Mutating a nanobody against an ABM domain-containing protein

The starting design is a 124-residue nanobody modelled against the helices and neighbouring strands of an ABM domain-containing protein. All structures and outcomes here come from computation, not from experiment.

Target: MLTRVVRMTFQEDKVEEFLENFHANKEKIRNFPGCHHLELWQDENFKNIFMTYSFWDDEAALNQYRDSELFKSVWAVTKPLFAEKPSAFSAKKMVELP

Starting design: EVQLLESGGGEVQPGGSLRLSCAASGFTVSSSQMSWYRQAPGKQREWVSIIFKDGSTSYAESVKGRFTISRDNAKNTLYLQMSSLRAEDTAVYYCARREYTSEEDQVFGGKLYWGQGTLVTVKP

Predicted starting complex, target first:
Amino acid sequence: MLTRVVRMTFQEDKVEEFLENFHANKEKIRNFPGCHHLELWQDENFKNIFMTYSFWDDEAALNQYRDSELFKSVWAVTKPLFAEKPSAFSAKKMVELP
Amino acid sequence: EVQLLESGGGEVQPGGSLRLSCAASGFTVSSSQMSWYRQAPGKQREWVSIIFKDGSTSYAESVKGRFTISRDNAKNTLYLQMSSLRAEDTAVYYCARREYTSEEDQVFGGKLYWGQGTLVTVKP
Repeated sequence: MLTRVVRMTFQEDKVEEFLENFHANKEKIRNFPGCHHLELWQDENFKNIFMTYSFWDDEAALNQYRDSELFKSVWAVTKPLFAEKPSAFSAKKMVELP
Repeated sequence: EVQLLESGGGEVQPGGSLRLSCAASGFTVSSSQMSWYRQAPGKQREWVSIIFKDGSTSYAESVKGRFTISRDNAKNTLYLQMSSLRAEDTAVYYCARREYTSEEDQVFGGKLYWGQGTLVTVKP
């Protein structure tokens, strides 16, 4: 199981547009083969900073998503809304407590 | 100049075996994520298998247990050993390299570079 975090900083006047786009696509992303979890986080201090937190079978599953028409279409409308370059990392869950 | 040249395709009976090769130049195969994809007539190109920099591998469900991806770093060559071949495995097989050149590529997956492909035909 691969944990994936993507951090995005939007132009302040584009936050509502991003949220509309995310809500329109969130179910398609969550149900993409190999996806097991999806959350959207907003920074408590900087309201134009968001993170997605997701679980994937492995990096190969993430690659299939990133190469998909779904991913391409979502990011074509999202990229123009960024104020800064986004960043991401992948991690392995080493410990999970109840 | 990055180049990928596939070979080893051909005709085979159902249940047969083939080994595909991908000779790489302009980069070291162990320094990249290397993949096999395939495209059947009239269908979209689909992922088959990947070998990561650390040597770990993954497979599409449709080929799991039948195909094995490997590499020979001394020969700078990627391989796909195919066994228990079925009619639905008939396709042009492509070697691919995934390149990361920027921090944004970590988000978007970078760019795939393709070989010209080698045809595998499994007779009905």

Numbering is sequential along each chain, not by an antibody scheme. Along the target's helical face, binder Q33 in CDR1 hydrogen bonds to target E59 and N63, and binder F52 in CDR2 rests against that same glutamate. In the binder's framework, W47 lies over target A60 and Q64.

In CDR3, binder R98 forms a salt bridge with target D67, and binder Y100 hydrogen bonds to target R66. Further along the loop, V107 sits against target P86, S87 and A88, while binder F108 meets target F71, W75, K79 and P86.

Each step mutates the current lead, the best design so far, and its mutations are carried forward only where the answer says so.

Q: Is R98→N with D105→N positive, negative or null for affinity?

A: Strongly negative, by prediction. Binder R98 had touched target N63 and paired with D67, whereas binder D105 only grazed target R66. The variant cannot be placed reliably on the target. Neutral asparagine cannot keep the salt bridge, a plausible cause, though the two mutations are not separated.

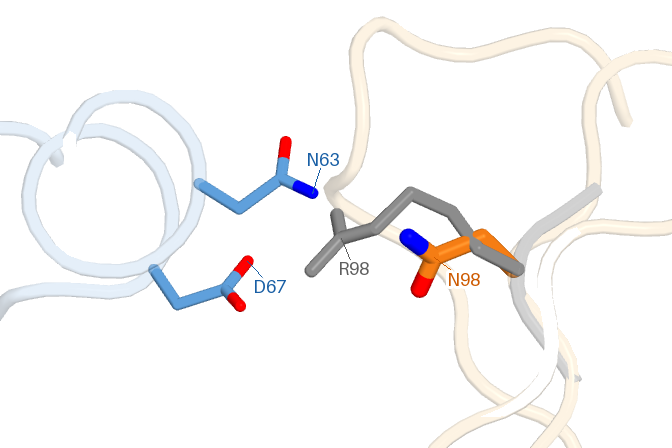
R98→N overlaid on the earlier pose near target N63 and D67, with the old side chain gray, the new one orange and target residues blue. Each close-up shows one of several predicted models, with close polar atoms joined by dashes; a bond that most other predictions lack is treated as absent in the text.

Q: Would the binder bind better or worse after I50→L and F52→L?

A: Better, the model predicts. Binder I50 only brushed target A60 and N63, but leucine settles against target E59 and A60. Binder L52 keeps the phenylalanine's contact with target E59, which binder Q33 now also leans on. Leucine branches further from the backbone than isoleucine, which may fit position 50 better. Both mutations enter the current lead.

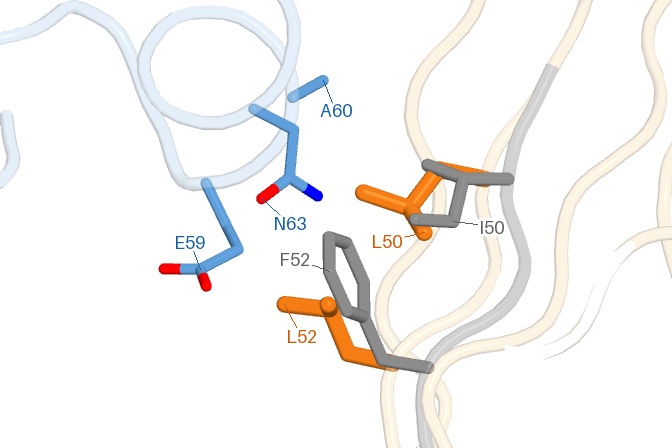
I50→L and F52→L beside target E59, A60 and N63.

Q: Is R98→S with E104→W a gain-of-affinity change?

A: No, predicted affinity falls sharply. In the lead, binder R98 hydrogen bonds to target N63 besides pairing with D67, and binder E104 rests on target K85. The new contacts are uncertain, but serine is probably too short to do the arginine's work.

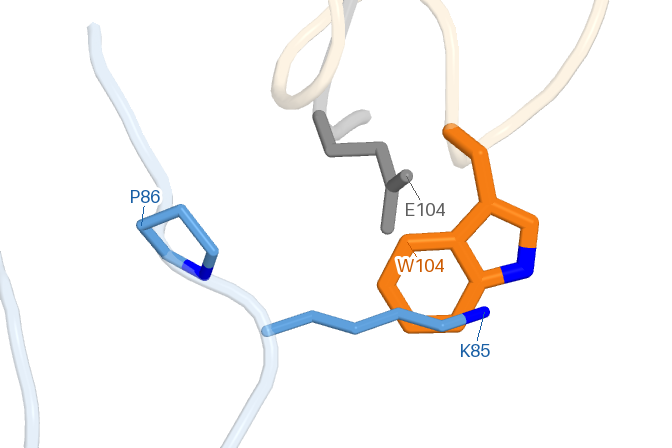
E104→W overlaid on the earlier pose, with target K85 and P86.

Q: Rate R98→F with V107→F as positive, negative or null for affinity.

A: Negative, by a large computed margin, and no dependable binding arrangement emerges. Binder V107 had nestled among target V6, W75 and P86 to A88. A ring at binder position 98 offers target D67 no charge, which could explain the loss whatever happens at 107.

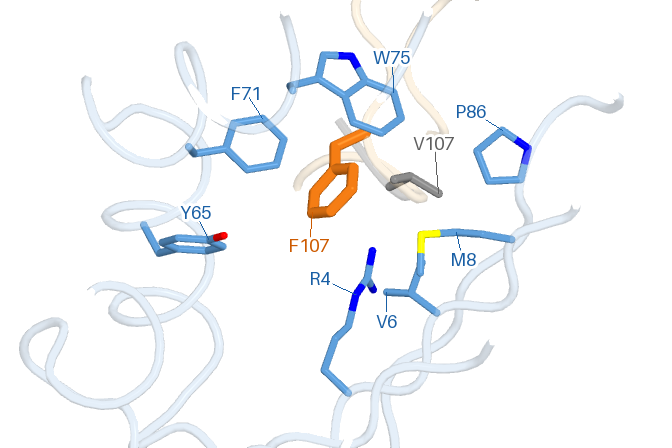
V107→F among target V6, M8, Y65, F71, W75 and P86.

Q: Would binding be better or worse after L50→I and F108→L?

A: Much worse, in the model. Binder I50 returns to its glancing contact. Binder L108 still reaches target F71 and W75 but loses K79 and P86. Thinner packing at both sites seems to outweigh a new salt bridge from binder E104 to target K79.

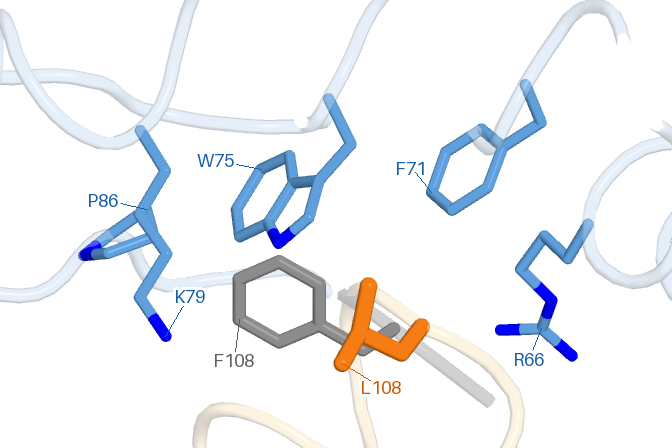
F108→L with target F71, W75, K79 and P86.

Q: Do R98→H and F108→E bring a gain in affinity?

A: No, they are predicted to reduce it greatly, and the binder's placement becomes uncertain. Histidine is shorter than arginine and mostly neutral, so it is likely a poor partner for target D67. Glutamate would put a charge against the aromatic rings of target F71 and W75.

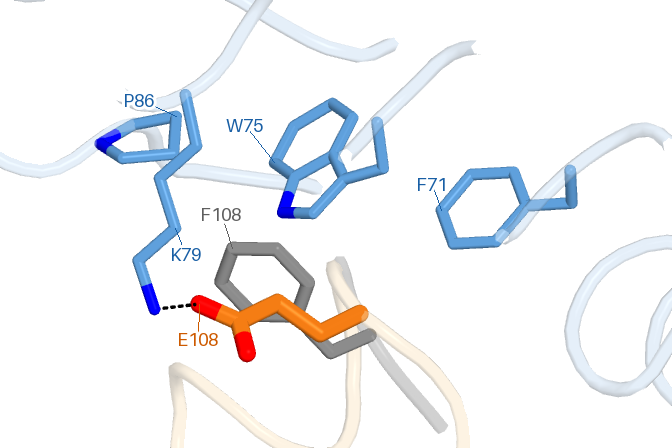
F108→E with target F71, W75, K79 and P86.

Q: How does Q106→L with L112→I rate for affinity: positive, negative or null?

A: Positive, as modelled. Binder residue 106 keeps its contact with target A88 and its hydrogen bonds to target R4 and R66, which use its backbone and so can survive a side-chain swap. Binder residue 112 still only skims target D67. The new feature is a backbone hydrogen bond from binder V107 to target R4, suggesting a better seated loop. This becomes the current lead.

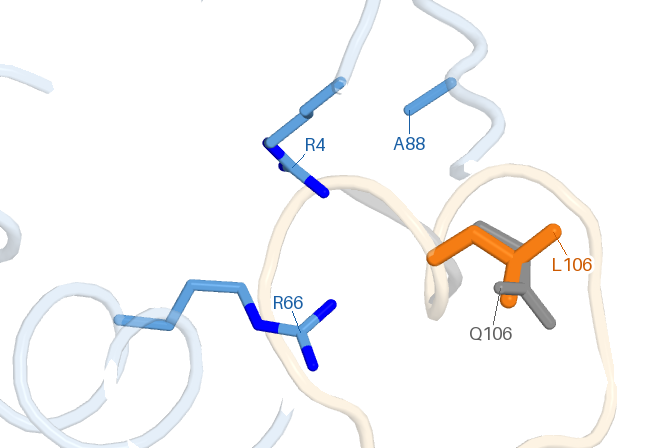
Q106→L beside target R4, R66 and A88.

Q: Would the binder hold better or worse with F108→M and I112→D?

A: Far worse, by prediction. Methionine keeps target F71 and W75 but gives up K79 and P86, while binder D112 brings a negative charge close to target D67. Lost packing and repulsion may both contribute, despite a salt bridge gained between binder E104 and target K79.

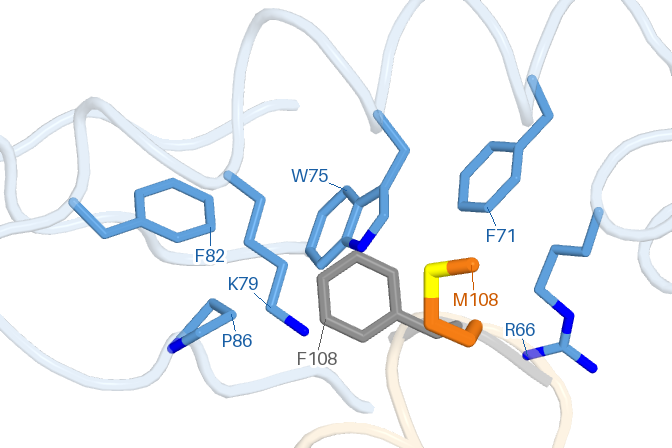
F108→M with target F71, W75, K79, F82 and P86.

Q: Is E104→K with F108→L a gain for affinity?

A: No, computed affinity drops steeply, with no trustworthy pose to inspect. Binder E104 had lain against target K85, where a lysine could be repelled. Leucine again removes the ring that spanned target F71, W75, K79 and P86.

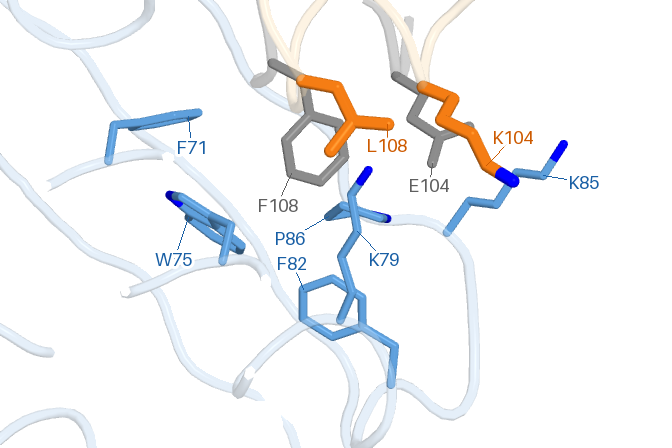
F108→L and E104→K overlaid on the earlier pose, with target F71, W75, K79, K85 and P86.

Q: Rate T101→D with V107→I: positive, negative or null?

A: Heavily negative for predicted affinity. Binder position 101 has no lasting target contact before or after. Binder I107 keeps the backbone bond to target R4 but loses target V6, and binder F108 slips off target P86. Isoleucine may fit awkwardly, or the aspartate may disturb the loop indirectly.

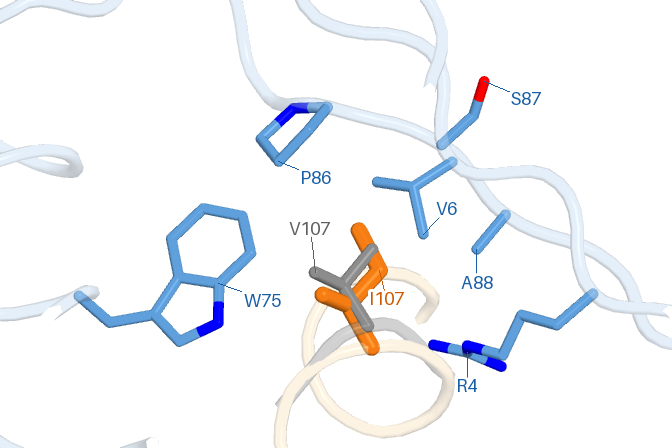
V107→I with target R4, V6, W75, P86, S87 and A88.

Q: Would the binder bind better or worse after V107→F and F108→W?

A: Better, according to the computation. Binder F107 trades target S87 and A88 for F71 while keeping V6, W75 and P86. Binder W108 retains the old ring's partners and adds target F82. Binder E103 also meets target S87 and forms a backbone-to-backbone hydrogen bond with target A88. The larger aromatics plausibly fill this hydrophobic patch more fully, and both join the current lead. V107→F fared badly alongside R98→F, a reminder that a pair's result need not apply to each member.

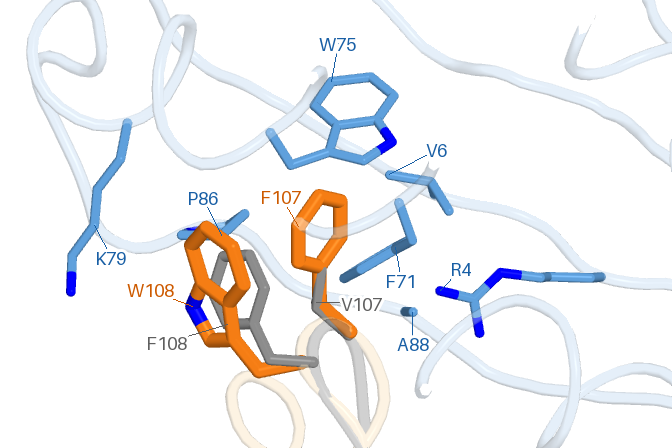
V107→F and F108→W with target V6, F71, W75, K79 and P86.

Q: Do L52→D and F107→L raise affinity?

A: No, expected affinity is much lower, and the binder shifts on the target. Binder D52 no longer holds against target E59, perhaps because the acids repel, and binder Q33 and L50 lose their packing there too. Binder L107 loses target F71, and the backbone bond from binder E103 to target A88 disappears.

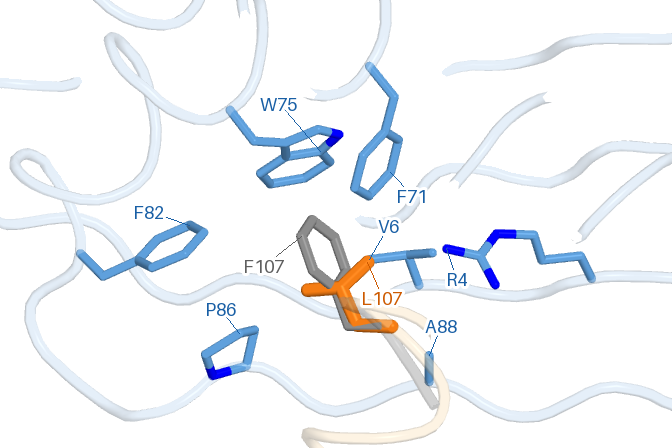
F107→L with target V6, F71, W75, F82 and P86.

Q: Is R98→Q with E104→Y positive, negative or null for affinity?

A: Very negative, the model indicates, and it cannot settle on a pose. Binder E104 had rested on target K85 and P86. Glutamine can hydrogen bond but lacks the charge to pair with target D67. This fits the earlier replacements of binder R98, although each came with a second mutation.

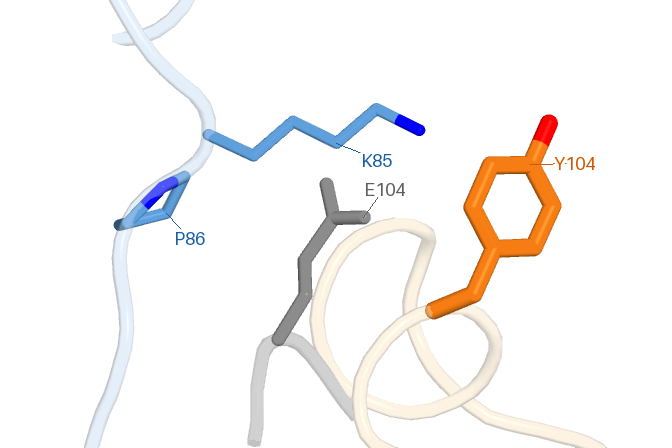
E104→Y overlaid on the earlier pose, with target K85 and P86.

Q: Would binding be better or worse after L50→I and W108→F?

A: Much worse, as computed. Binder I50 loses target E59 and only grazes A60 and N63, while binder F108 loses target W75 and F82. New polar links, binder S58 to target D58 and binder E104 to target K79, apparently cannot repay the lost packing.

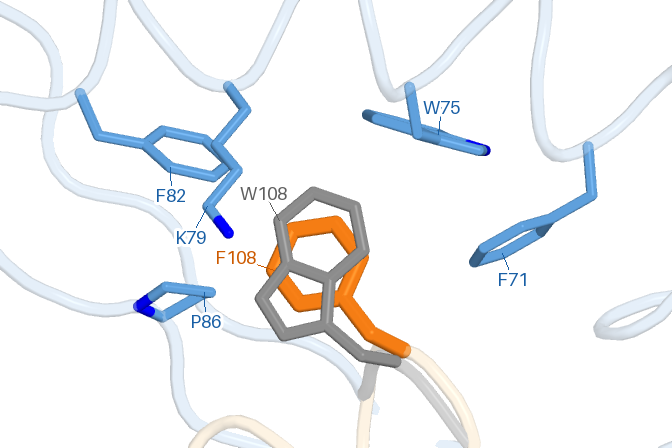
W108→F with target F71, W75, K79, F82 and P86.

Q: Is Y100→E with F107→Q a gain-of-affinity change?

A: No, a large loss is predicted, and the new contacts cannot be trusted. Binder Y100 had hydrogen bonded to target E59 and R66 and lain against the latter. Glutamate may be repelled by target E59, and glutamine at binder position 107 likely suits target V6, F71 and W75 poorly.

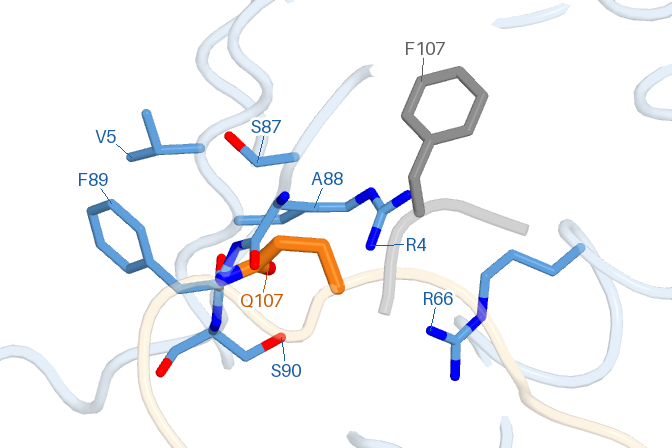
F107→Q overlaid on the earlier pose, with target R4, R66, S87 and A88.

Q: Rate F107→I with W108→F as positive, negative or null.

A: Negative, with a large fall in modelled affinity. Binder I107 exchanges target F71 and W75 for S87 and A88 and loses its backbone bond to target R4. Binder F108 loses target F82 and P86. Both remain hydrophobic, so size and shape appear to matter as well.

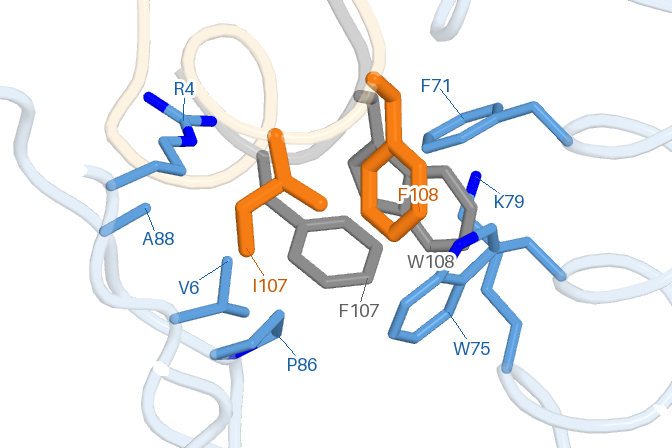
F107→I and W108→F with target R4, V6, F71, W75, K79 and P86.

Q: Would the binder do better or worse with Y100→Q and L106→F?

A: Far worse in predicted binding, with no reliable placement. Glutamine removes the ring that lay against target R66. Phenylalanine might crowd the spot by target A88 where binder L106 made backbone bonds to target R4 and R66, but either explanation is conjecture.

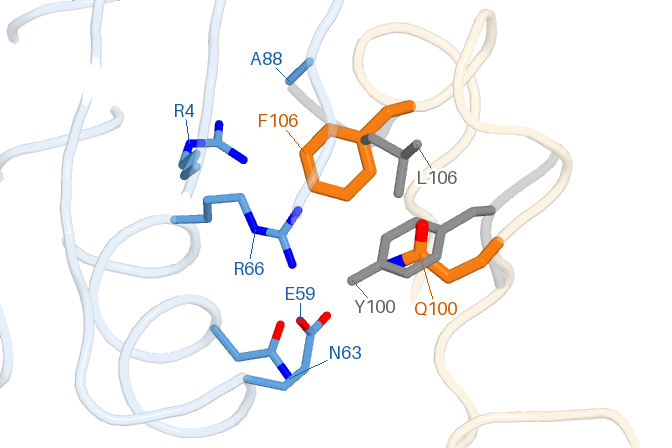
L106→F and Y100→Q overlaid on the earlier pose, with target R4, E59, N63, R66 and A88.

Q: Do E103→T and E104→W improve affinity?

A: No, they cut computed affinity severely. Binder T103 still touches target S87 but loses the backbone bond to target A88. Binder W104 extends from target K85 and P86 onto K79 and F82, while binder W108 loses target F82 and P86. The tryptophans seem to compete for the same surface.

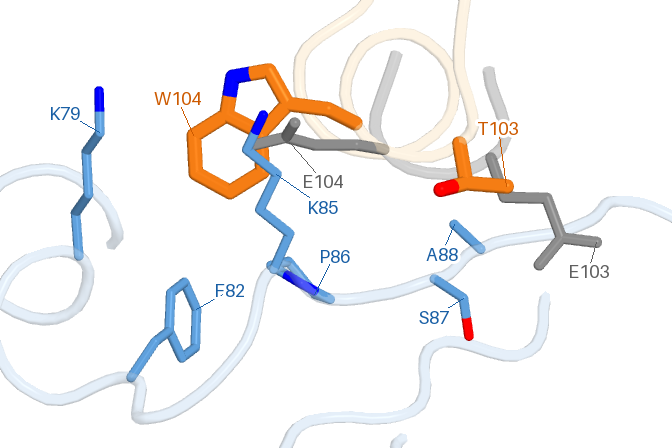
E104→W and E103→T with target K79, F82, K85, P86, S87 and A88.

Q: Is L50→N with W108→S positive, negative or null for affinity?

A: Strongly negative, by prediction, and the pose is left in doubt. Binder L50 had covered target E59 and A60, and binder W108 the patch around target W75. Small polar side chains presumably cannot replace that packing.

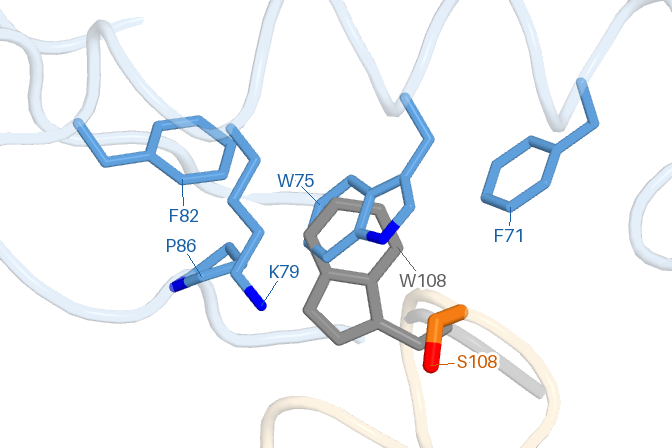
W108→S with target F71, W75, K79, F82 and P86.

The best design overall carries I50→L, F52→L, Q106→L, V107→F, F108→W and L112→I. It is predicted to bind far better than the start, and its interface is modelled with confidence.

Final design: EVQLLESGGGEVQPGGSLRLSCAASGFTVSSSQMSWYRQAPGKQREWVSLILKDGSTSYAESVKGRFTISRDNAKNTLYLQMSSLRAEDTAVYYCARREYTSEEDLFWGGKIYWGQGTLVTVKP

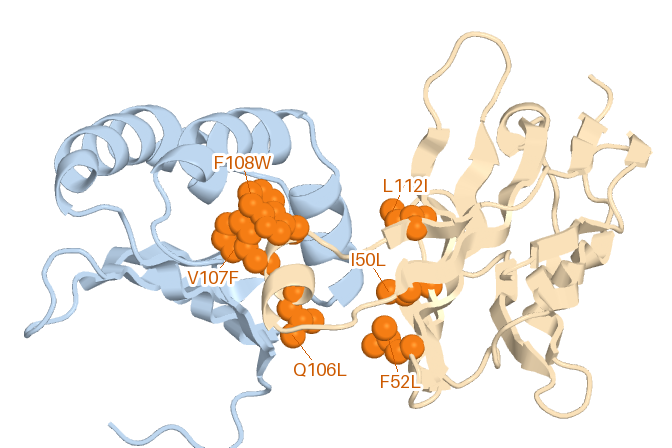
The final complex, with the target pale blue, the binder pale orange and side chains that differ from the start as orange spheres.

Against this target, the predictions favor large aromatics in CDR3, with binder F107 and W108 covering target V6, F71, W75, K79, F82 and P86. On the helical face they favor binder R98 for target N63 and D67, binder Y100 for target E59 and R66, and leucines at binder positions 50 and 52 around target E59 and A60. Binder Q33 and W47 also contribute contacts, though neither is varied. The favored loop makes backbone hydrogen bonds from binder E103, L106 and F107 to the target, at A88, R4 and R66.

Because the mutations come in pairs, advice on any single position is an inference. With that caution, the predictions favor avoiding a lost positive charge at binder position 98, smaller or polar side chains at 107 and 108, bulk at 104 that competes with 108, and acids placed beside target E59 or D67.